Interviewer: What is the target here?

Designer: A ribosomal protein/NADH dehydrogenase domain-containing protein from Triparma; the sequence may be just one domain of it. The binder is a minibinder of 69 residues. None of these binders has been made or tested: the structures are computed, and every effect on binding is a prediction.

Interviewer: These are the two starting sequences.
Target: MPHWPSKTVSTRLIKYISSVKISYNPFLPSPSDPKHSRGVREFESRLGAPRYKVSNPSLQITRDVHNRVWEGEGGNVKVTFVNGDVMELKGWKGKVGEIEDEVFRRAEDIEFDYEKQGKSVE
Starting binder: SEEDAGLSPEEREAKRRHQMQSLRAMIQEELEEKRRVEEAGGEDAEQRVLYIDSYIQDHRKMLAELAAQ

Co-folded model of the target and the binder:
Amino acid sequence: MPHWPSKTVSTRLIKYISSVKISYNPFLPSPSDPKHSRGVREFESRLGAPRYKVSNPSLQITRDVHNRVWEGEGGNVKVTFVNGDVMELKGWKGKVGEIEDEVFRRAEDIEFDYEKQGKSVE
Amino acid sequence: SEEDAGLSPEEREAKRRHQMQSLRAMIQEELEEKRRVEEAGGEDAEQRVLYIDSYIQDHRKMLAELAAQ
């Protein structure tokens, strides 16, 4: 995937996201893999950019640092969109860019659907 | 915790040490990433440093709690 999304595109598309919940267990899997949840943590840090809050003042981002072993290693992302759609990535050990691709592609699909209906975000 | 109920004292101590080692490794990696972000700079660097610091703070708190057991 090329550099997706650009700051301009992502700032427009963030309007279609209602909330993002990040969670991870810092005790898993081991000291030799301290980056196991890094992509998820970086995703939160990027969404903290002031441009997103300006574009979407209602955006809610939350973090749950936990020790529930049954949730396993890696990180979890739960995204709720303005139309009620929910996306979950569980046990993610991949790069932040892949998370962005999945989330903003879904937001782009929602934007297209709103445009077909003559509907606007509020 | 309920998960620890089936563990021997030796197993609990080993788990505690492993958890502390995991947190130390994460904190060290986060400090290295902070240095890289500060050195690289850029439009979002200040905000990214704040988030990295917040993760370090969370992990240091958890480490201190384990050390006090």
What does the site look like?

Designer: It mixes two characters. One part is nonpolar, with the target's Pro26, Phe27, Pro31 and Pro34 in loops. The other is charged: Lys7, Arg38, Arg41, Arg51 and Arg63 are basic, while Glu42 and Glu44 are acidic. Two binder helices cover it. Helix 1 runs along the proline-rich loops and reaches Arg38 and Arg41, and helix 2 spans the rest. The starting design is the first reference.

Interviewer: The first variant carries Q21S and M26V in helix 1, with S54D and Y55V in helix 2. What do the old residues touch?

Designer: Gln21 contacts the target's Pro31, and Met26 contacts Pro26 and Pro34. Ser54 hydrogen-bonds to Arg63. Tyr55 touches Tyr24, Arg41 and Arg63 and hydrogen-bonds to Glu44. With all four changed, predicted binding is far weaker, so the reference stays. The model no longer places the binder with confidence, so no new contacts can be read. Losing the aromatic ring and hydroxyl of Tyr55 may contribute, but the four mutations can't be separated.

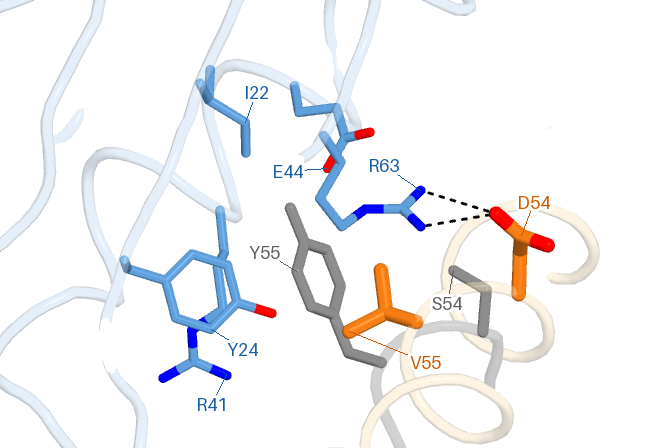
Close-up of Y55V and S54D, with the old side chains in gray, the new ones in orange and the target's Ile22, Tyr24, Arg41, Glu44 and Arg63 in blue. Dashes in these pictures mark polar contacts in a single prediction; a bond that most other predictions lack is treated as absent in the text.

Interviewer: Next come Q19M and R36Q in helix 1, plus D44E and R48A in helix 2.

Designer: In the reference, Gln19 touches the target's Phe27, and Arg36 sits near Arg38, a like charge. Asp44 pairs with Arg51. Arg48 pairs with Glu42 but lies close to Arg46. This variant ranks lower and is dropped. Met19 still touches Phe27 and Glu44 still pairs with Arg51, while Gln36 and Ala48 make no steady contact. The swap at 36 even removes a like-charge clash, so the contacts don't single out a culprit.

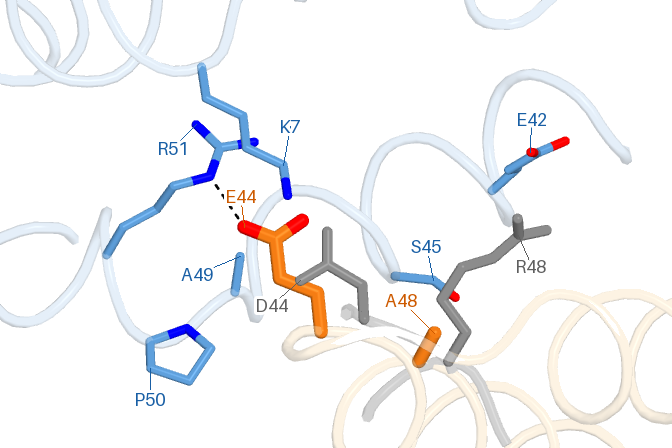
Close-up of D44E and R48A, with the target's Lys7, Glu42, Ser45, Ala49, Pro50 and Arg51.

Interviewer: Then Q19M again, now with S54T, Y55Q and I56L. Ile56 has no steady contact, and the other three start with the contacts you've described.

Designer: Predicted binding is weaker, and the reference holds. Thr54 keeps the hydrogen bond to the target's Arg63. Gln55 still bonds to Glu44 and adds a bond to the backbone of Arg41, but it loses contact with Tyr24. Glutamine has no aromatic ring, which may be part of the cost, though three other mutations came with it.

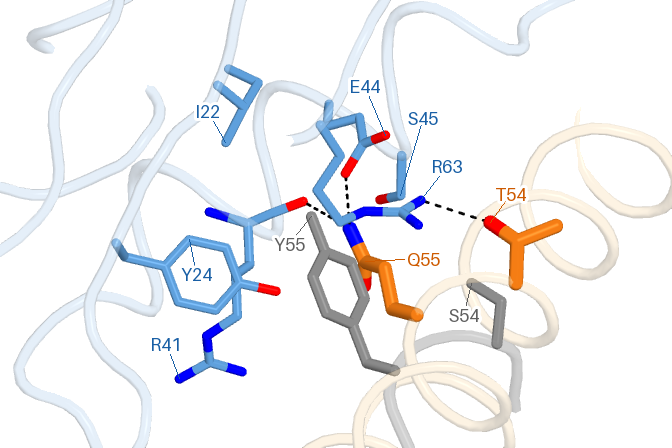
Close-up of Y55Q and S54T, with the target's Ile22, Tyr24, Arg41, Glu44, Ser45 and Arg63.

Interviewer: What about E30D in helix 1 with Y51V in helix 2?

Designer: Glu30 pairs with the target's Arg41, and Tyr51 lies against Glu44, Ser45 and Gly48. The pair of mutations ranks higher, so both are carried forward in a new reference. Asp30 now pairs with Arg38 as well as Arg41, and Val51 keeps Glu44 and Ser45 but gives up Gly48. The binder's unchanged Glu29 also gains a salt bridge with Arg41, while Glu33 loses its own with Arg38. Fuller charge pairing around Arg41 may help, but neither mutation was tried alone.

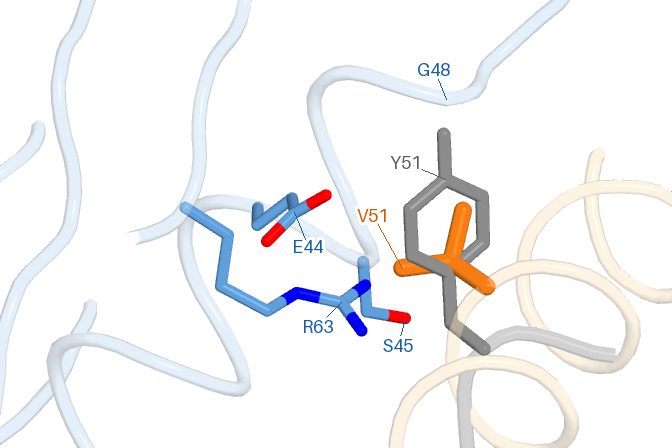
Close-up of Y51V, with the target's Glu44, Ser45, Gly48 and Arg63.

Interviewer: On that new reference, the next variant has A25S, D44F, Q47E and S54D.

Designer: Ala25 touches the target's Pro34. Asp44 pairs with Arg51 and touches Ala49, Gln47 touches Gly48 and Pro50, and Ser54 bonds to Arg63 through both side chain and backbone. The result is far weaker predicted binding, and the variant is set aside. Yet Ser25 gains a bond to the backbone of Pro31, and Asp54 forms a salt bridge with Arg63. Phe44 meets Ala49 and Pro50 but, being uncharged, can't pair with Arg51. That loss may matter, but it hardly explains so large a drop.

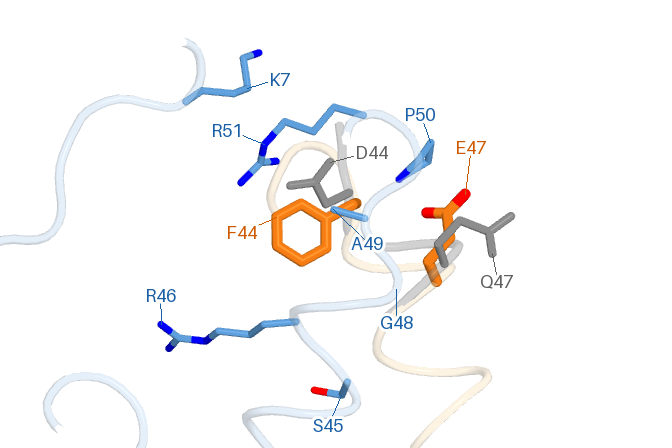
Close-up of D44F and Q47E, with the target's Lys7, Ser45, Arg46, Gly48, Ala49, Pro50 and Arg51.

Interviewer: Now Q19D and E29V in helix 1, with I52Y and Y55Q in helix 2.

Designer: Glu29 is the busy one: it touches the target's Pro34 and Lys35 and pairs with Arg38 and Arg41. Gln19 touches Phe27, Ile52 only grazes Ser45, and Tyr55 has its usual contacts. Predicted binding is about level, so the reference is unchanged. Val29 keeps contact with Pro34, Lys35 and Arg38 without the salt bridges. Tyr52 rests more firmly against Ser45, and Gln55 again loses Tyr24. Gains and losses may simply offset each other.

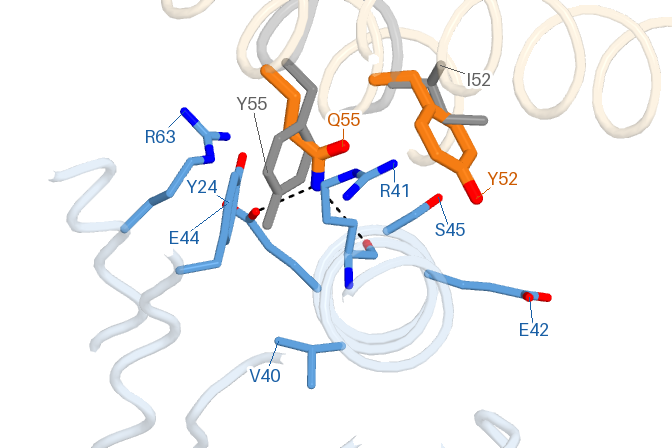
Close-up of Y55Q and I52Y, with the target's Tyr24, Val40, Arg41, Glu42, Glu44, Ser45 and Arg63.

Interviewer: Y55Q returns with E3K in the N-terminal loop, V51E and I52L.

Designer: Glu3 touches the target's Val69, and Val51 contacts Glu44 and Ser45. This combination ranks far lower and goes no further. Lys3 gains a salt bridge with Glu71, and Leu52 makes only slight contact with Arg38. Glu51, however, puts a negative charge near the target's negative Glu44, a likely source of repulsion. Its share of the drop is unknown.

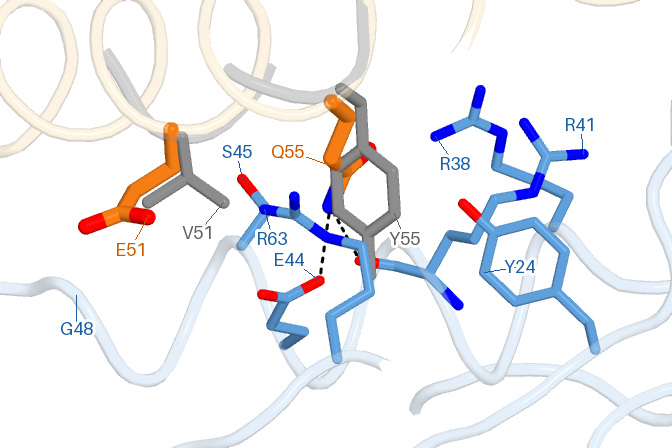
Close-up of Y55Q and V51E, with the target's Tyr24, Arg38, Arg41, Glu44, Ser45, Gly48 and Arg63.

Interviewer: And E3R with D58M?

Designer: Asp58, in helix 2, pairs with the target's Arg63, while Glu3 still touches Val69. With both replaced, predicted binding is far weaker, and the reference remains. Met58 lies against Arg63 and Val65, and Arg3 finds no steady contact. Methionine carries no charge to pair with Arg63, which probably hurts. The unchanged Glu43 also loses its salt bridge with Lys7.

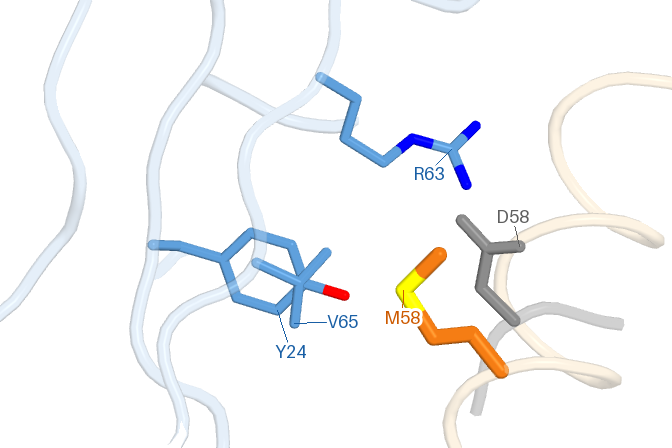
Close-up of D58M, with the target's Tyr24, Arg63 and Val65.

Interviewer: Next are A25L, M26V and E29F in helix 1, with E43I in the loop between the helices.

Designer: Met26 now touches the target's Tyr24, Pro26, Pro34 and Arg41, and Glu43 pairs with Lys7. Ala25 and Glu29 are as before. The variant ranks lower, so nothing is kept. Val26 retains only Pro34, Leu25 hardly meets it, Phe29 touches Pro34, Lys35 and Arg38, and Ile43 just grazes Lys7. Removing two negative charges beside basic residues may weaken the fit, though the mutations are not isolated.

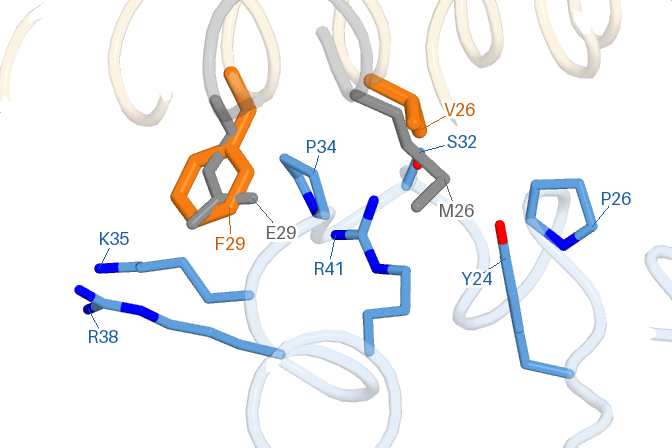
Close-up of E29F and M26V, with the target's Tyr24, Pro26, Ser32, Pro34, Lys35, Arg38 and Arg41.

Interviewer: What do E43Q and D44E do together?

Designer: They replace the Glu43 pairing with the target's Lys7 and the Asp44 pairing with Arg51. Predicted binding barely moves, and the reference stays. Gln43 has no steady contact, but Glu44 keeps the salt bridge with Arg51, so preserving that charge may be enough here.

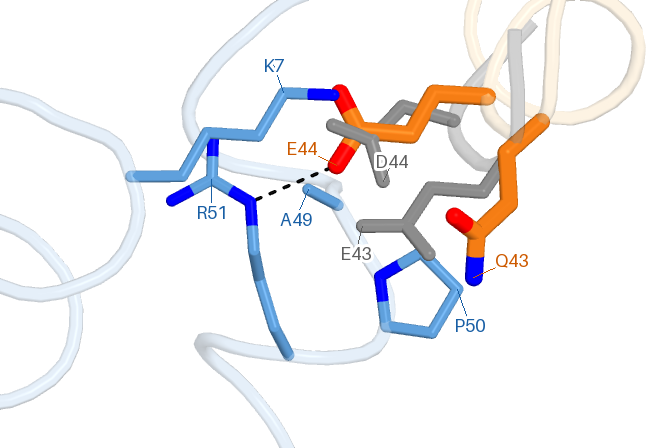
Close-up of D44E and E43Q, with the target's Lys7, Ala49, Pro50 and Arg51.

Interviewer: Then M26I and E33W in helix 1, with R48E and M62I in helix 2.

Designer: Glu33 touches the target's Arg38 but sits near Glu42, a like charge. Arg48 pairs with Glu42, touches Ser45 and lies near Arg46. Met62 contacts Pro26, Phe27 and Val65, and Met26 is unchanged from before. Predicted binding is stronger, and all four mutations join the reference. Trp33 reaches Arg38, Arg41, Glu42 and Ser45. Glu48 keeps Ser45, Ile26 keeps Pro34, and Ile62 touches Phe27, Val65 and His66. The large tryptophan probably adds useful contact, but the gain belongs to the group.

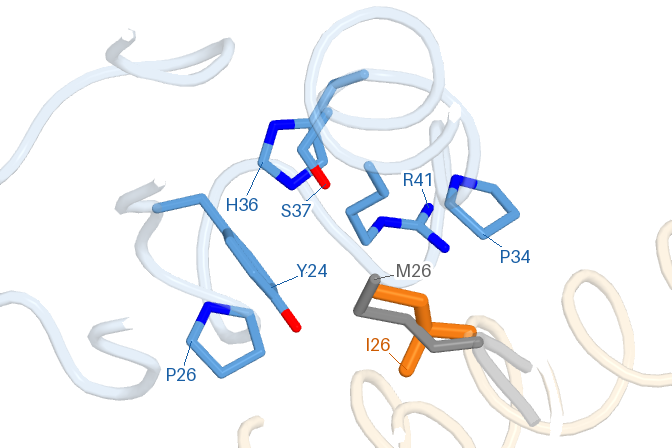
Close-up of M26I, with the target's Tyr24, Pro26, Pro34, His36, Ser37 and Arg41.

Interviewer: On this updated reference, consider E3L, A25E, E48K and L66M.

Designer: Glu3 now sits near the target's Glu71, Ala25 touches Pro31 and Pro34, Glu48 touches Ser45, and Leu66 touches Phe27. The variant ranks lower and is not adopted. Leu3 has no steady contact, Glu25 only skims Ser32 and Pro34, and Met66 still meets Phe27. Lys48 keeps Ser45 but brings a positive charge close to Arg46, which may be unfavorable.

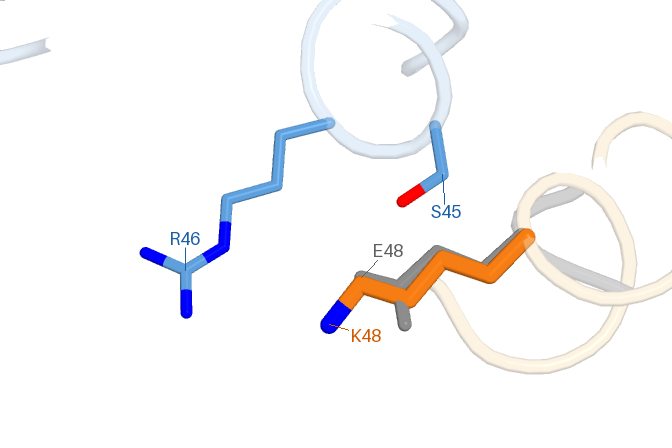
Close-up of E48K, with the target's Ser45 and Arg46.

Interviewer: Position 48 again: E48P, with L66F.

Designer: Those two residues touch Ser45 and Phe27 on the target, and their replacements do too. Even so, predicted binding is far weaker, and the reference stands. The contacts don't show why. Proline is a poor fit within a helix, so strain in helix 2 is a plausible cause.

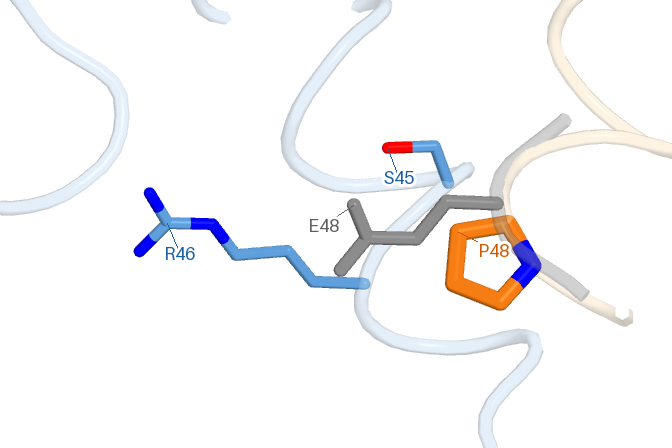
Close-up of E48P, with the target's Ser45 and Arg46.

Interviewer: How about D44E with Y55R?

Designer: Asp44 now pairs with both Lys7 and Arg51, and Tyr55 keeps its contacts with Tyr24, Arg41, Glu44 and Arg63. The double change ranks far lower and is rejected. Glu44 holds Arg51 but not Lys7. Arg55 pairs with Glu44, yet it also crowds Arg41 and Arg63, and that like-charge repulsion is the likelier problem.

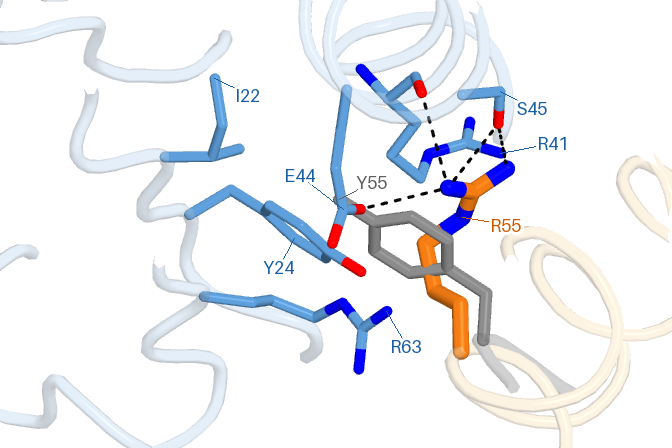
Close-up of Y55R, with the target's Ile22, Tyr24, Arg41, Glu44, Ser45 and Arg63.

Interviewer: H18W and W33T, both in helix 1?

Designer: His18 bonds to the backbone of the target's Ser30 and touches Pro31; Trp33 has the four contacts it gained earlier. Predicted binding is weaker, so both revert. Trp18 shifts to Phe27 and Leu28, while Thr33 merely brushes Glu42. The smaller threonine gives up most of that contact, a probable cost, though H18W may share the blame.

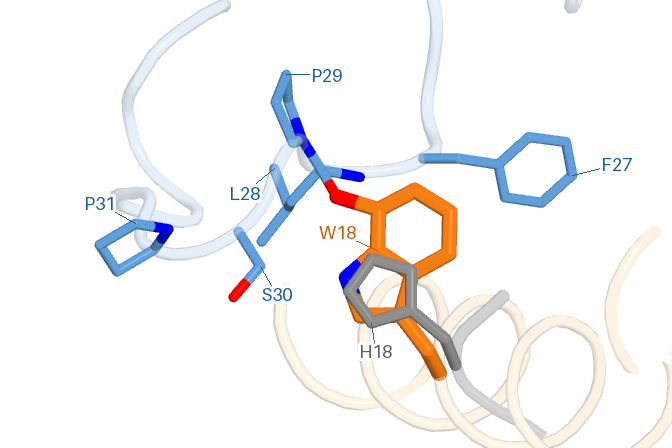
Close-up of H18W, with the target's Phe27, Leu28, Pro29, Ser30 and Pro31.

Interviewer: And S22A with E29D?

Designer: Ser22 touches Phe27 and Ser30 and bonds to the backbone of both. Glu29 touches Pro34 and Lys35 and pairs with Arg38 and Arg41. The variant ranks about equal, and the reference is kept. Ala22 retains only Phe27. Asp29 loses Pro34 but keeps both salt bridges, perhaps because its charge is the same.

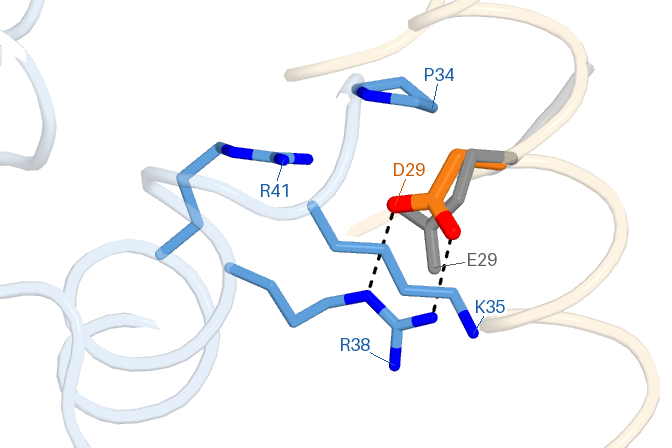
Close-up of E29D, with the target's Pro34, Lys35, Arg38 and Arg41.

Interviewer: Finally, E29M with L66H?

Designer: Here Glu29 has those same contacts, and Leu66 touches Phe27. Predicted binding is weaker, so neither is retained. Met29 touches Pro34, Lys35 and Arg38 but can't form salt bridges; His66 still meets Phe27. Losing the charge is a tempting explanation, but E29V lost it too in a variant that held level, so the cause stays open.

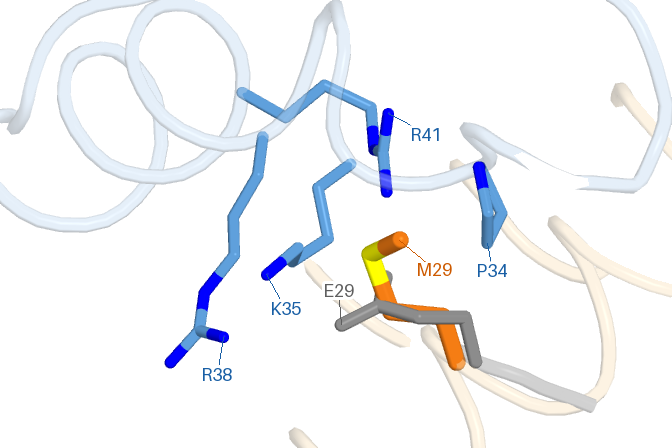
Close-up of E29M, with the target's Pro34, Lys35, Arg38 and Arg41.

Interviewer: Which design comes out on top?

Designer: The reference with E30D, Y51V, M26I, E33W, R48E and M62I. It ranks far higher than the starting design, and its interface is modelled with confidence.
Final binder: SEEDAGLSPEEREAKRRHQMQSLRAIIQEDLEWKRRVEEAGGEDAEQEVLVIDSYIQDHRKILAELAAQ

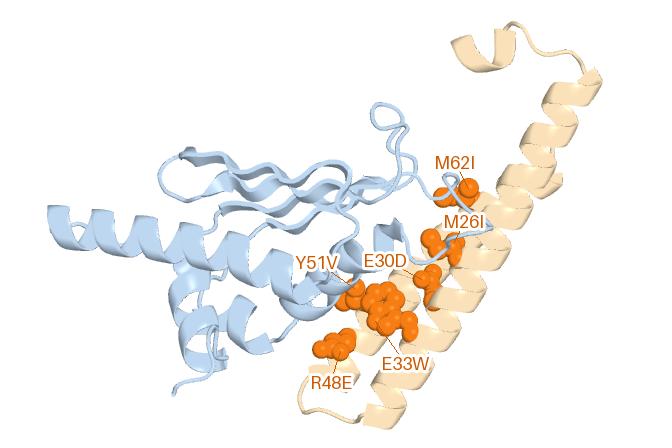
The whole final complex, with the target in pale blue, the binder in pale orange and the side chains that differ from the start as orange spheres.

Interviewer: So what does this target want from a binder?

Designer: The predictions favor acids facing its basic residues: Asp30 toward Arg41, Asp44 toward Lys7 and Arg51, and Asp58 toward Arg63. Position 29 is looser: aspartate and valine each appear in level variants, phenylalanine and methionine in weaker ones. Glu43 seems replaceable by glutamine.

At 55, tyrosine is the safest choice, since it combines an aromatic ring with a hydrogen bond to Glu44. Glutamine gives mixed results, and valine and arginine appear only in far weaker variants. Ser54 is best left alone, because even an aspartate that pairs with Arg63 sits in variants that fall far.

Against the nonpolar loops, the best design uses Leu23, Ile26, Ile62 and Leu66, with small Ala25 beside the prolines. Every replacement tried at 25 or 66 belongs to a losing variant, though never alone. A broad Trp33 and a compact Val51 suit the area around Glu42, Glu44 and Ser45.

What to avoid is an acid at 51 near Glu44, extra positive charge near Arg41, Arg46 or Arg63, and proline inside helix 2. Most of these mutations were tried in groups, so they are leads to test singly, not settled rules.